# A minibinder against a Streptomycetaceae protein-disulfide isomerase

This site on a Streptomycetaceae protein-disulfide isomerase poses a problem of mixed chemistry. Its helices present leucine, isoleucine and tyrosine among acidic side chains, while a neighbouring loop carries both positive and negative charge. A binder must cover the nonpolar surface without leaving those charges poorly paired.

Target sequence: MSDSTPAAPVVLDVWCDLQCPDCHRALGDVRALRARYGDRVEIRLRHFPLEKHKYAYAAAQAAEEAAAQGQDWPYIEALLARTEDLGKGGEPVLLDVARELGLDAEEFDTALIDGRHLLIVDADQAEGKAIGVTGTPTYVVGDERLDGGTSQEGLRGRIEEIVDRLLADRG

Starting 73-residue minibinder: GKDKFPASIGNLRVEVDKENKEIYIYYLDEDEKLELESEETKRAIKRIRALAKILYGIEKSEEEIYEKIKELQ

This is the structural model for those sequences.
């Protein structure tokens, strides 16, 4: 009688500042969650550039341009591995990472200036504030918001409990 | 109402007065002032102009923004 359609994935939002060292440490959990759940969980990076980080807003726009060129997560991972370099070197570091990944550096540089990604970054930051994000990384899954900036111990297990519950409820 | 740019532009902060269609620029770190004729400053001016227009509908020329930064020196 009924023919099942694949259920929509559980969405895990990771609210990040791309100049934040804690967001670099969060990549281990992101990789583990991808390995465990595959396509049943969609992990999205949501922009939350913190005022105190001089280049985080530019970095968010850079990540959007990398996504437009087909390499969002490789760019994000490469950039998060270099948060100290970004803080010291500024926007040239954003371009260095783009070049290392083989992206179109001239188009990349233009995108950092002309505002083509401003609305996406602004909308993310506004939504993050509206739902109570105050620091990075912050994980949001289902109705739960989990602060990852103070302690990472047990956090992945808590995320897994929530995801497992949400997947079971859909089944 | 009043607002501010969601994040710094390098060492600059920008606050917005939506009611009067005005922006106010200041340094995040007073010890790291911009070189007025540098490429960094030229890029910051263009970015401030784009952000003011796209996010707040505030039209400023590059010259107007340059003069605001010059006043910080």
């Amino acid at each position: 009688m009924s023919d099942s359609t694949p259920a929509a994935p559980v969405v895990l939002d990771v609210w990040c500042d791309l100049q934040c060292p804690d967001c670099h440490r969060a990549l281990g959990d992101v990789r583990a969650l991808r390995a465990r759940y595959g396509d049943r969980v969609e992990i999205r990076l949501r922009h939350f550039p913190l005022e105190k980080h001089k280049y985080a807003y530019a970095a968010a726009q850079a990540a959007e341009e990398a996504a437009a060129q087909g390499q969002d997560w490789p760019y994000i991972e490469a950039l998060l591995a270099r948060t100290e370099d970004l803080g010291k070197g500024g926007e040239p570091v954003l371009l260095d990472v783009a070049r290392e990944l083989g992206l179109d550096a001239e188009e990349f540089d233009t995108a950092l200036i002309d505002g083509r990604h401003l609305l996406i970054v602004d909308a993310d930051q506004a939504e993050g504030k509206a739902i109570g994000v105050t620091g990075t990384p912050t994980y949001v899954v289902g109705d739960e918001r989990l602060d990852g900036g103070t302690s990472q111990e047990g956090l992945r297990g808590r995320i897994e409990e929530i995801v497992d519950r949400l997947l079971a409820d859909r089944g | 109402g009043k607002d501010k740019f969601p994040a710094s532009i390098g060492n600059l902060r920008v606050e917005v007065d939506k009611e009067n269609k005005e922006i106010y620029i200041y340094y995040l770190d007073e010890d790291e002032k911009l070189e007025l004729e540098s490429e960094e400053t030229k890029r910051a001016i263009k970015r401030i102009r784009a952000l003011a227009k796209i996010l707040y509908g505030i039209e400023k020329s590059e010259e107007e923004i340059y003069e605001k930064i010059k006043e910080l020196q």

All structures and binding outcomes here are computed, not measured. Each candidate is compared with the parent, the best design up to that point.

## The first helix and the loop contacts

The first candidate, A50->H, replaces an alanine in the binder's first helix that grazes target I113, D114, G115 and L118. It is predicted to impair binding severely. The histidine meets target D114, while binder I54 loses target G115 and L118, and binder L55 loses target D122. The ring probably holds the helix away from the surface.

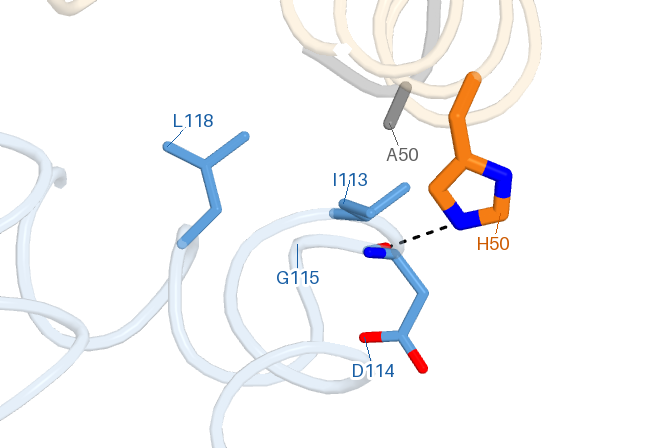
A50->H beside target I113, D114, G115 and L118, with the old side chain gray, the new one orange and target residues blue. These views use one predicted model apiece and draw its polar contacts as dashes; the text counts only contacts that most of the models share.

K4->M replaces a binder loop lysine that forms a salt bridge with target E51. Predicted binding is essentially unchanged. The methionine finds no lasting partner, suggesting that the bridge contributes little.

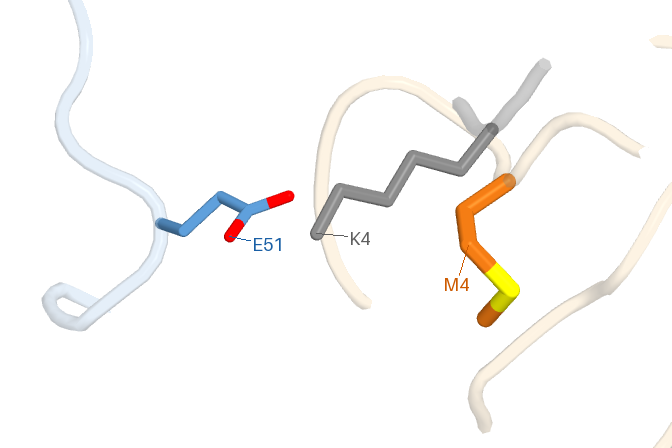
K4->M near target E51.

Binder G10 shares a backbone hydrogen bond with target K54, and G10->T gives it a side chain. This too has little effect on predicted binding. The threonine only brushes target K54 and Y55, so the hydrogen bond appears dispensable.

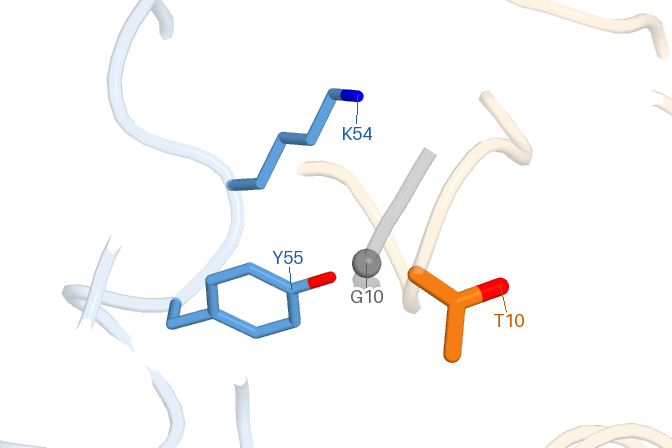
G10->T near target K54 and Y55.

A50->G removes the methyl group lying close to target I113, D114, G115 and L118. The change is predicted to impair binding greatly, and the complex cannot be modelled reliably. Glycine may destabilize the helix or leave a gap, while histidine appears too large.

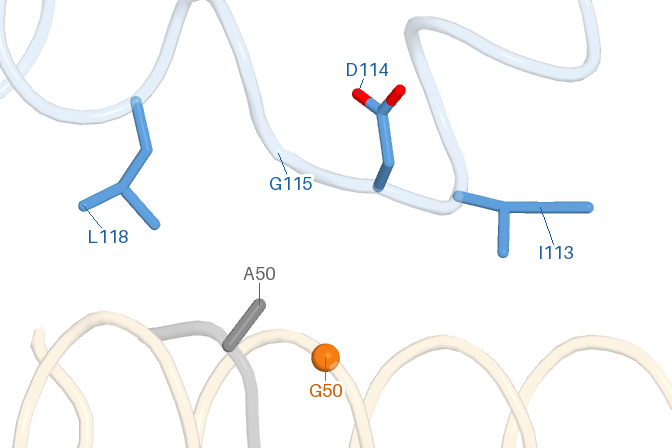
A50->G beside target I113, D114, G115 and L118.

G10->E/K46->D alters the glycine bonded to target K54 and a helix lysine resting against target I113. The pair is predicted to impair binding. Binder D46 keeps the I113 contact, but binder E10 lies near the like charge of target E91. Repulsion is plausible, since neutral threonine is tolerated there, although either change could be responsible.

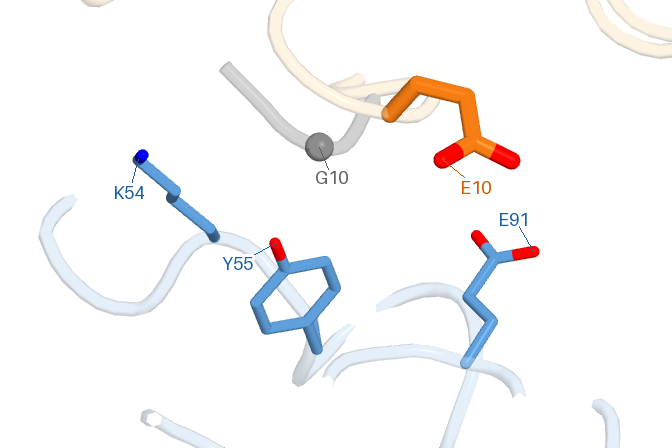
G10->E near target K54, Y55 and E91.

## The acidic and nonpolar patches

Binder R43 forms salt bridges with target E91 and D109 and leans on I113. With R43->Y, predicted binding is sharply impaired and no dependable arrangement of the chains emerges. Tyrosine cannot balance the carboxylates, which probably explains the loss.

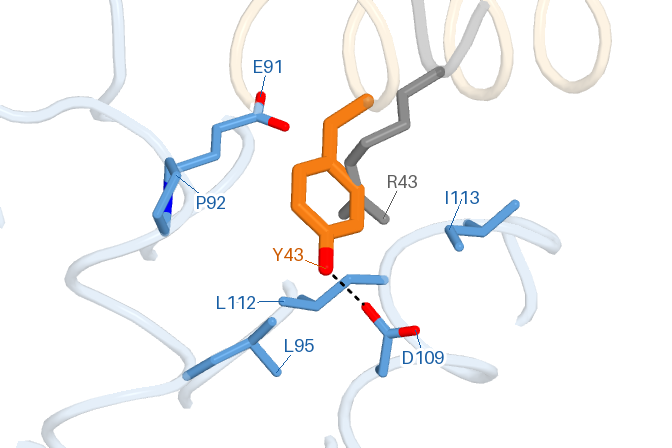
R43->Y among target E91, D109, L112 and I113.

S8->G/L55->F changes a strand serine hydrogen-bonded to the backbone of target K54 and a helix leucine touching target D122. This candidate is predicted to impair binding. Binder G8 merely skims target Y57. Binder F55 reaches target L118, L119 and D122, but its neighbour I54 loses target L118. Either crowding or the missing serine bond could contribute.

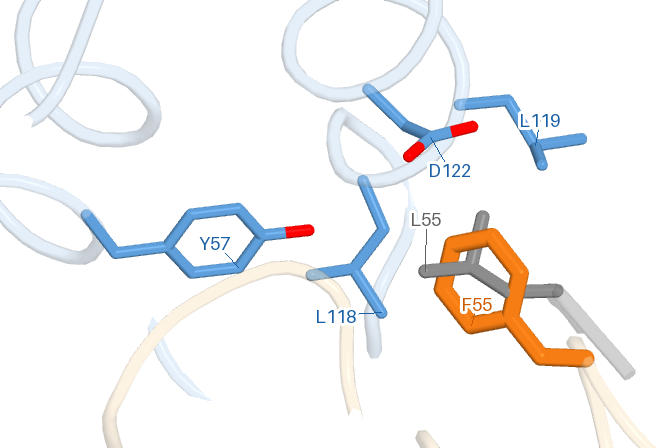
L55->F near target Y57, L118, L119 and D122.

E32->G/L55->Q replaces a binder glutamate paired with target K54, along with the leucine against target D122. A large impairment of binding is predicted, and the binder's placement becomes uncertain. Losing a salt bridge and putting an amide near the target's leucines may both carry a cost.

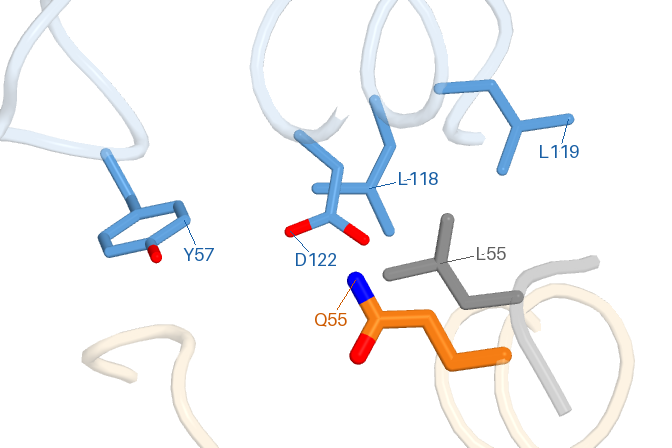
L55->Q near target Y57, L118, L119 and D122.

In R13->F/L51->A, the original arginine only grazes target E51, whereas the leucine lies against target Y57 and L118. Predicted binding stays about level. Binder F13 has no consistent contact and A51 makes only slight contact with target L118. Neither original side chain seems essential, unless the changes offset each other.

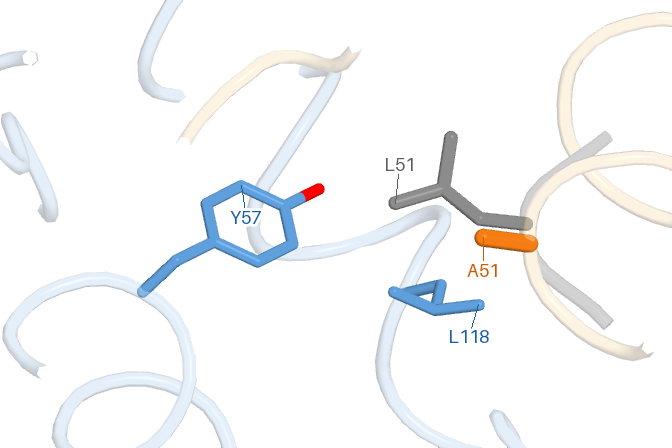
L51->A near target Y57 and L118.

L55->G removes the binder side chain that meets target D122, and is predicted to impair binding. The glycine scarcely reaches target L118. Lost packing and a more flexible helix are both likely causes.

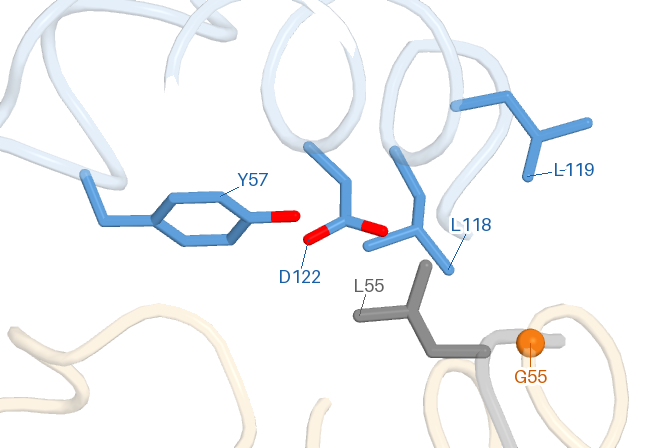
L55->G near target Y57, L118, L119 and D122.

Binder I54 covers target G115, L118 and L119. The I54->R candidate is predicted to impair binding. The arginine keeps target G115, touches R116 and hydrogen-bonds to the D114 backbone, but leaves the leucines. The new polar contact apparently does not repay the lost nonpolar packing.

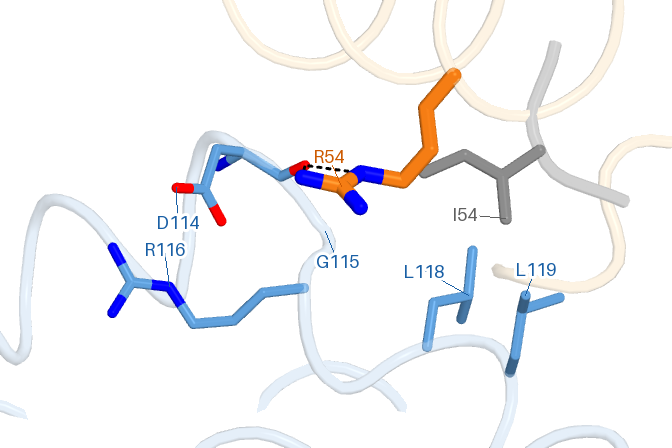
I54->R beside target D114, G115, R116, L118 and L119.

L55->F now replaces the leucine against target D122 with no accompanying change. Predicted binding is impaired. The ring again spans target L118, L119 and D122 while binder I54 loses target L118, suggesting that it crowds its neighbour. The earlier phenylalanine result therefore need not depend on S8->G.

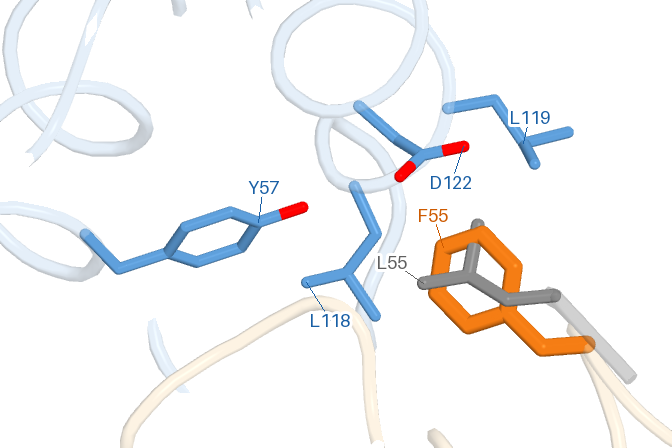
L55->F alone, near target Y57, L118, L119 and D122.

## The helix face and the N-terminal loop

R47->M/L55->I changes an arginine that pairs with target E91 and hydrogen-bonds to the L112 backbone, together with the leucine at target D122. The combination is predicted to improve binding and becomes the parent. Binder M47 lies against target E91, L112 and I113. Binder I55 reaches target L118, L119 and D122 without displacing its neighbour I54. In the binder's N-terminal loop, K4 now pairs with target D122, and F5 meets target F48 and Q125. Better packing is a likely reason, but this candidate cannot separate the two changes.

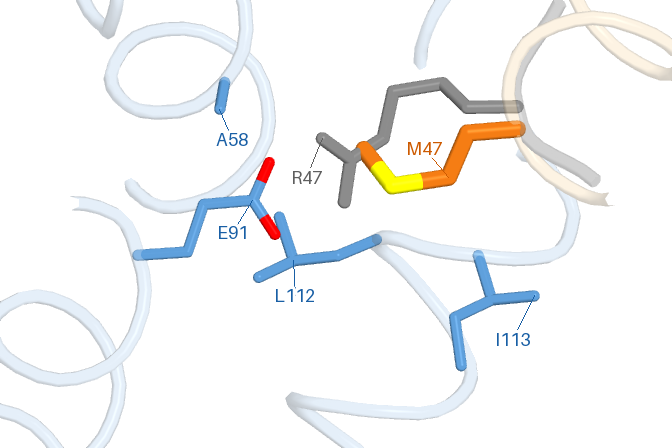
R47->M near target A58, E91, L112 and I113.

In this parent, binder F5 contacts target F48, E51 and Q125, and binder L51 contacts target L118. F5->I/L51->K is predicted to impair binding. Binder I5 only brushes target Q125 and K129. Binder K51 hydrogen-bonds to target Y57 and rests against Y57 and L118, while binder K4 loses its bridge to target D122. The cost may come from the missing ring, from charge beside a leucine, or from both.

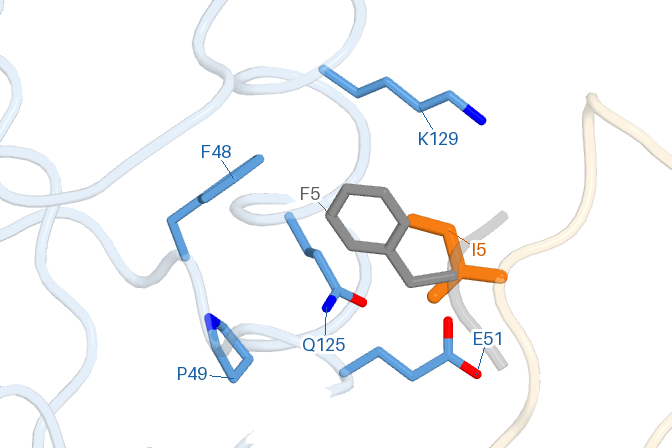
F5->I near target F48, P49, E51, Q125 and K129.

M47->R restores arginine where the methionine touches target E91, L112 and I113. This reversal is predicted to improve binding and is carried forward with I55. The arginine regains the E91 salt bridge while keeping the L112 and I113 contacts, so it probably supplies both charge and packing. The previous gain can thus be traced to L55->I.

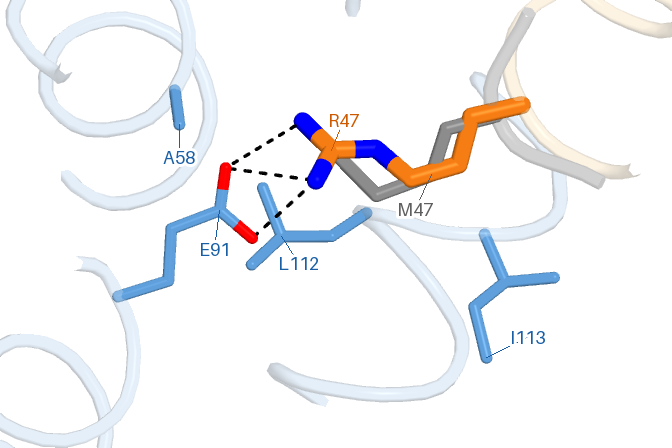
M47->R near target A58, E91, L112 and I113.

P6->R/R47->M replaces a loop proline against target E51 and the arginine at target E91, L112 and I113. Together they are predicted to impair binding. Binder R6 forms a salt bridge with target E51, but M47 only touches target E91, and binder F5 leaves target F48, Q125 and K129. Methionine is already known to be less favored at 47, so the proline's own role is unresolved.

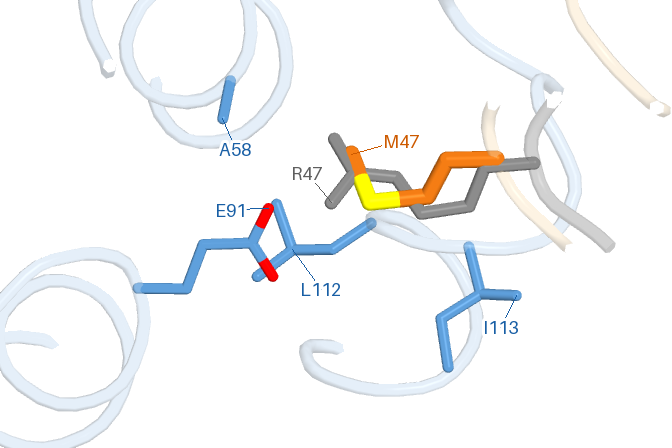
R47->M, made together with P6->R, near target A58, E91, L112 and I113.

I54->T puts a smaller, polar residue in place of the isoleucine covering target G115, L118 and L119. It is predicted to impair binding heavily. The threonine keeps the leucines but loses G115, and binder F5 comes away from target F48, Q125 and K129. As with arginine, the patch seems poorly served by a polar side chain.

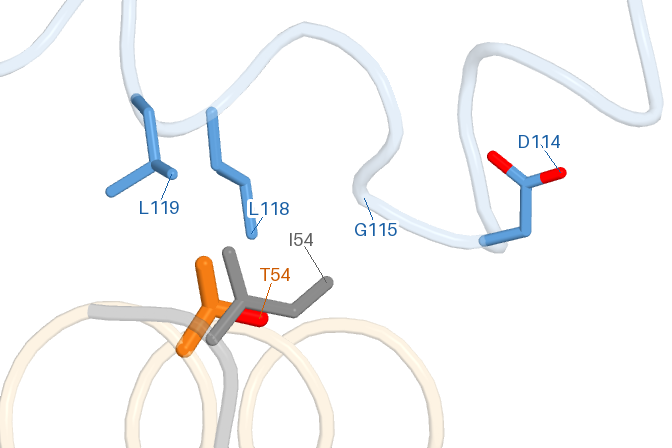
I54->T beside target D114, G115, L118 and L119.

## What the target wants from a binder

The best design is the M47->R candidate, which differs from the start only by L55->I. Its interface is modelled with confidence, and it is predicted to bind far better than the starting design.

Final sequence: GKDKFPASIGNLRVEVDKENKEIYIYYLDEDEKLELESEETKRAIKRIRALAKIIYGIEKSEEEIYEKIKELQ

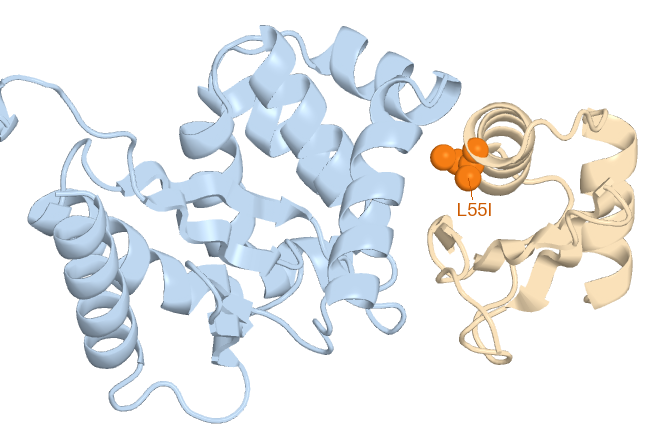
The whole final complex, with the target pale blue, the binder pale orange and the side chain that differs from the start as orange spheres.

The predictions favor a binder helix that is positively charged at one end of its contact face and aliphatic at the other. Arginine at binder positions 43 and 47 pairs with target E91, with R43 also reaching D109, and both lie against target I113. Alanine suits the tight position 50. Isoleucines at 54 and 55 cover target L118 and L119, extending to G115 and D122 respectively. Binder F5, against target F48, Q125 and K129, may add support, although it is never changed alone. Binder positions 4 and 10, and perhaps 13 and 51, look more tolerant in the starting design.

The same predictions argue against uncharged replacements for the helix arginines, glycine or histidine at 50, polar residues at 54, and glycine or an aromatic ring at 55. With less certainty, they also disfavor glutamine at 55 and added negative charge near target E91.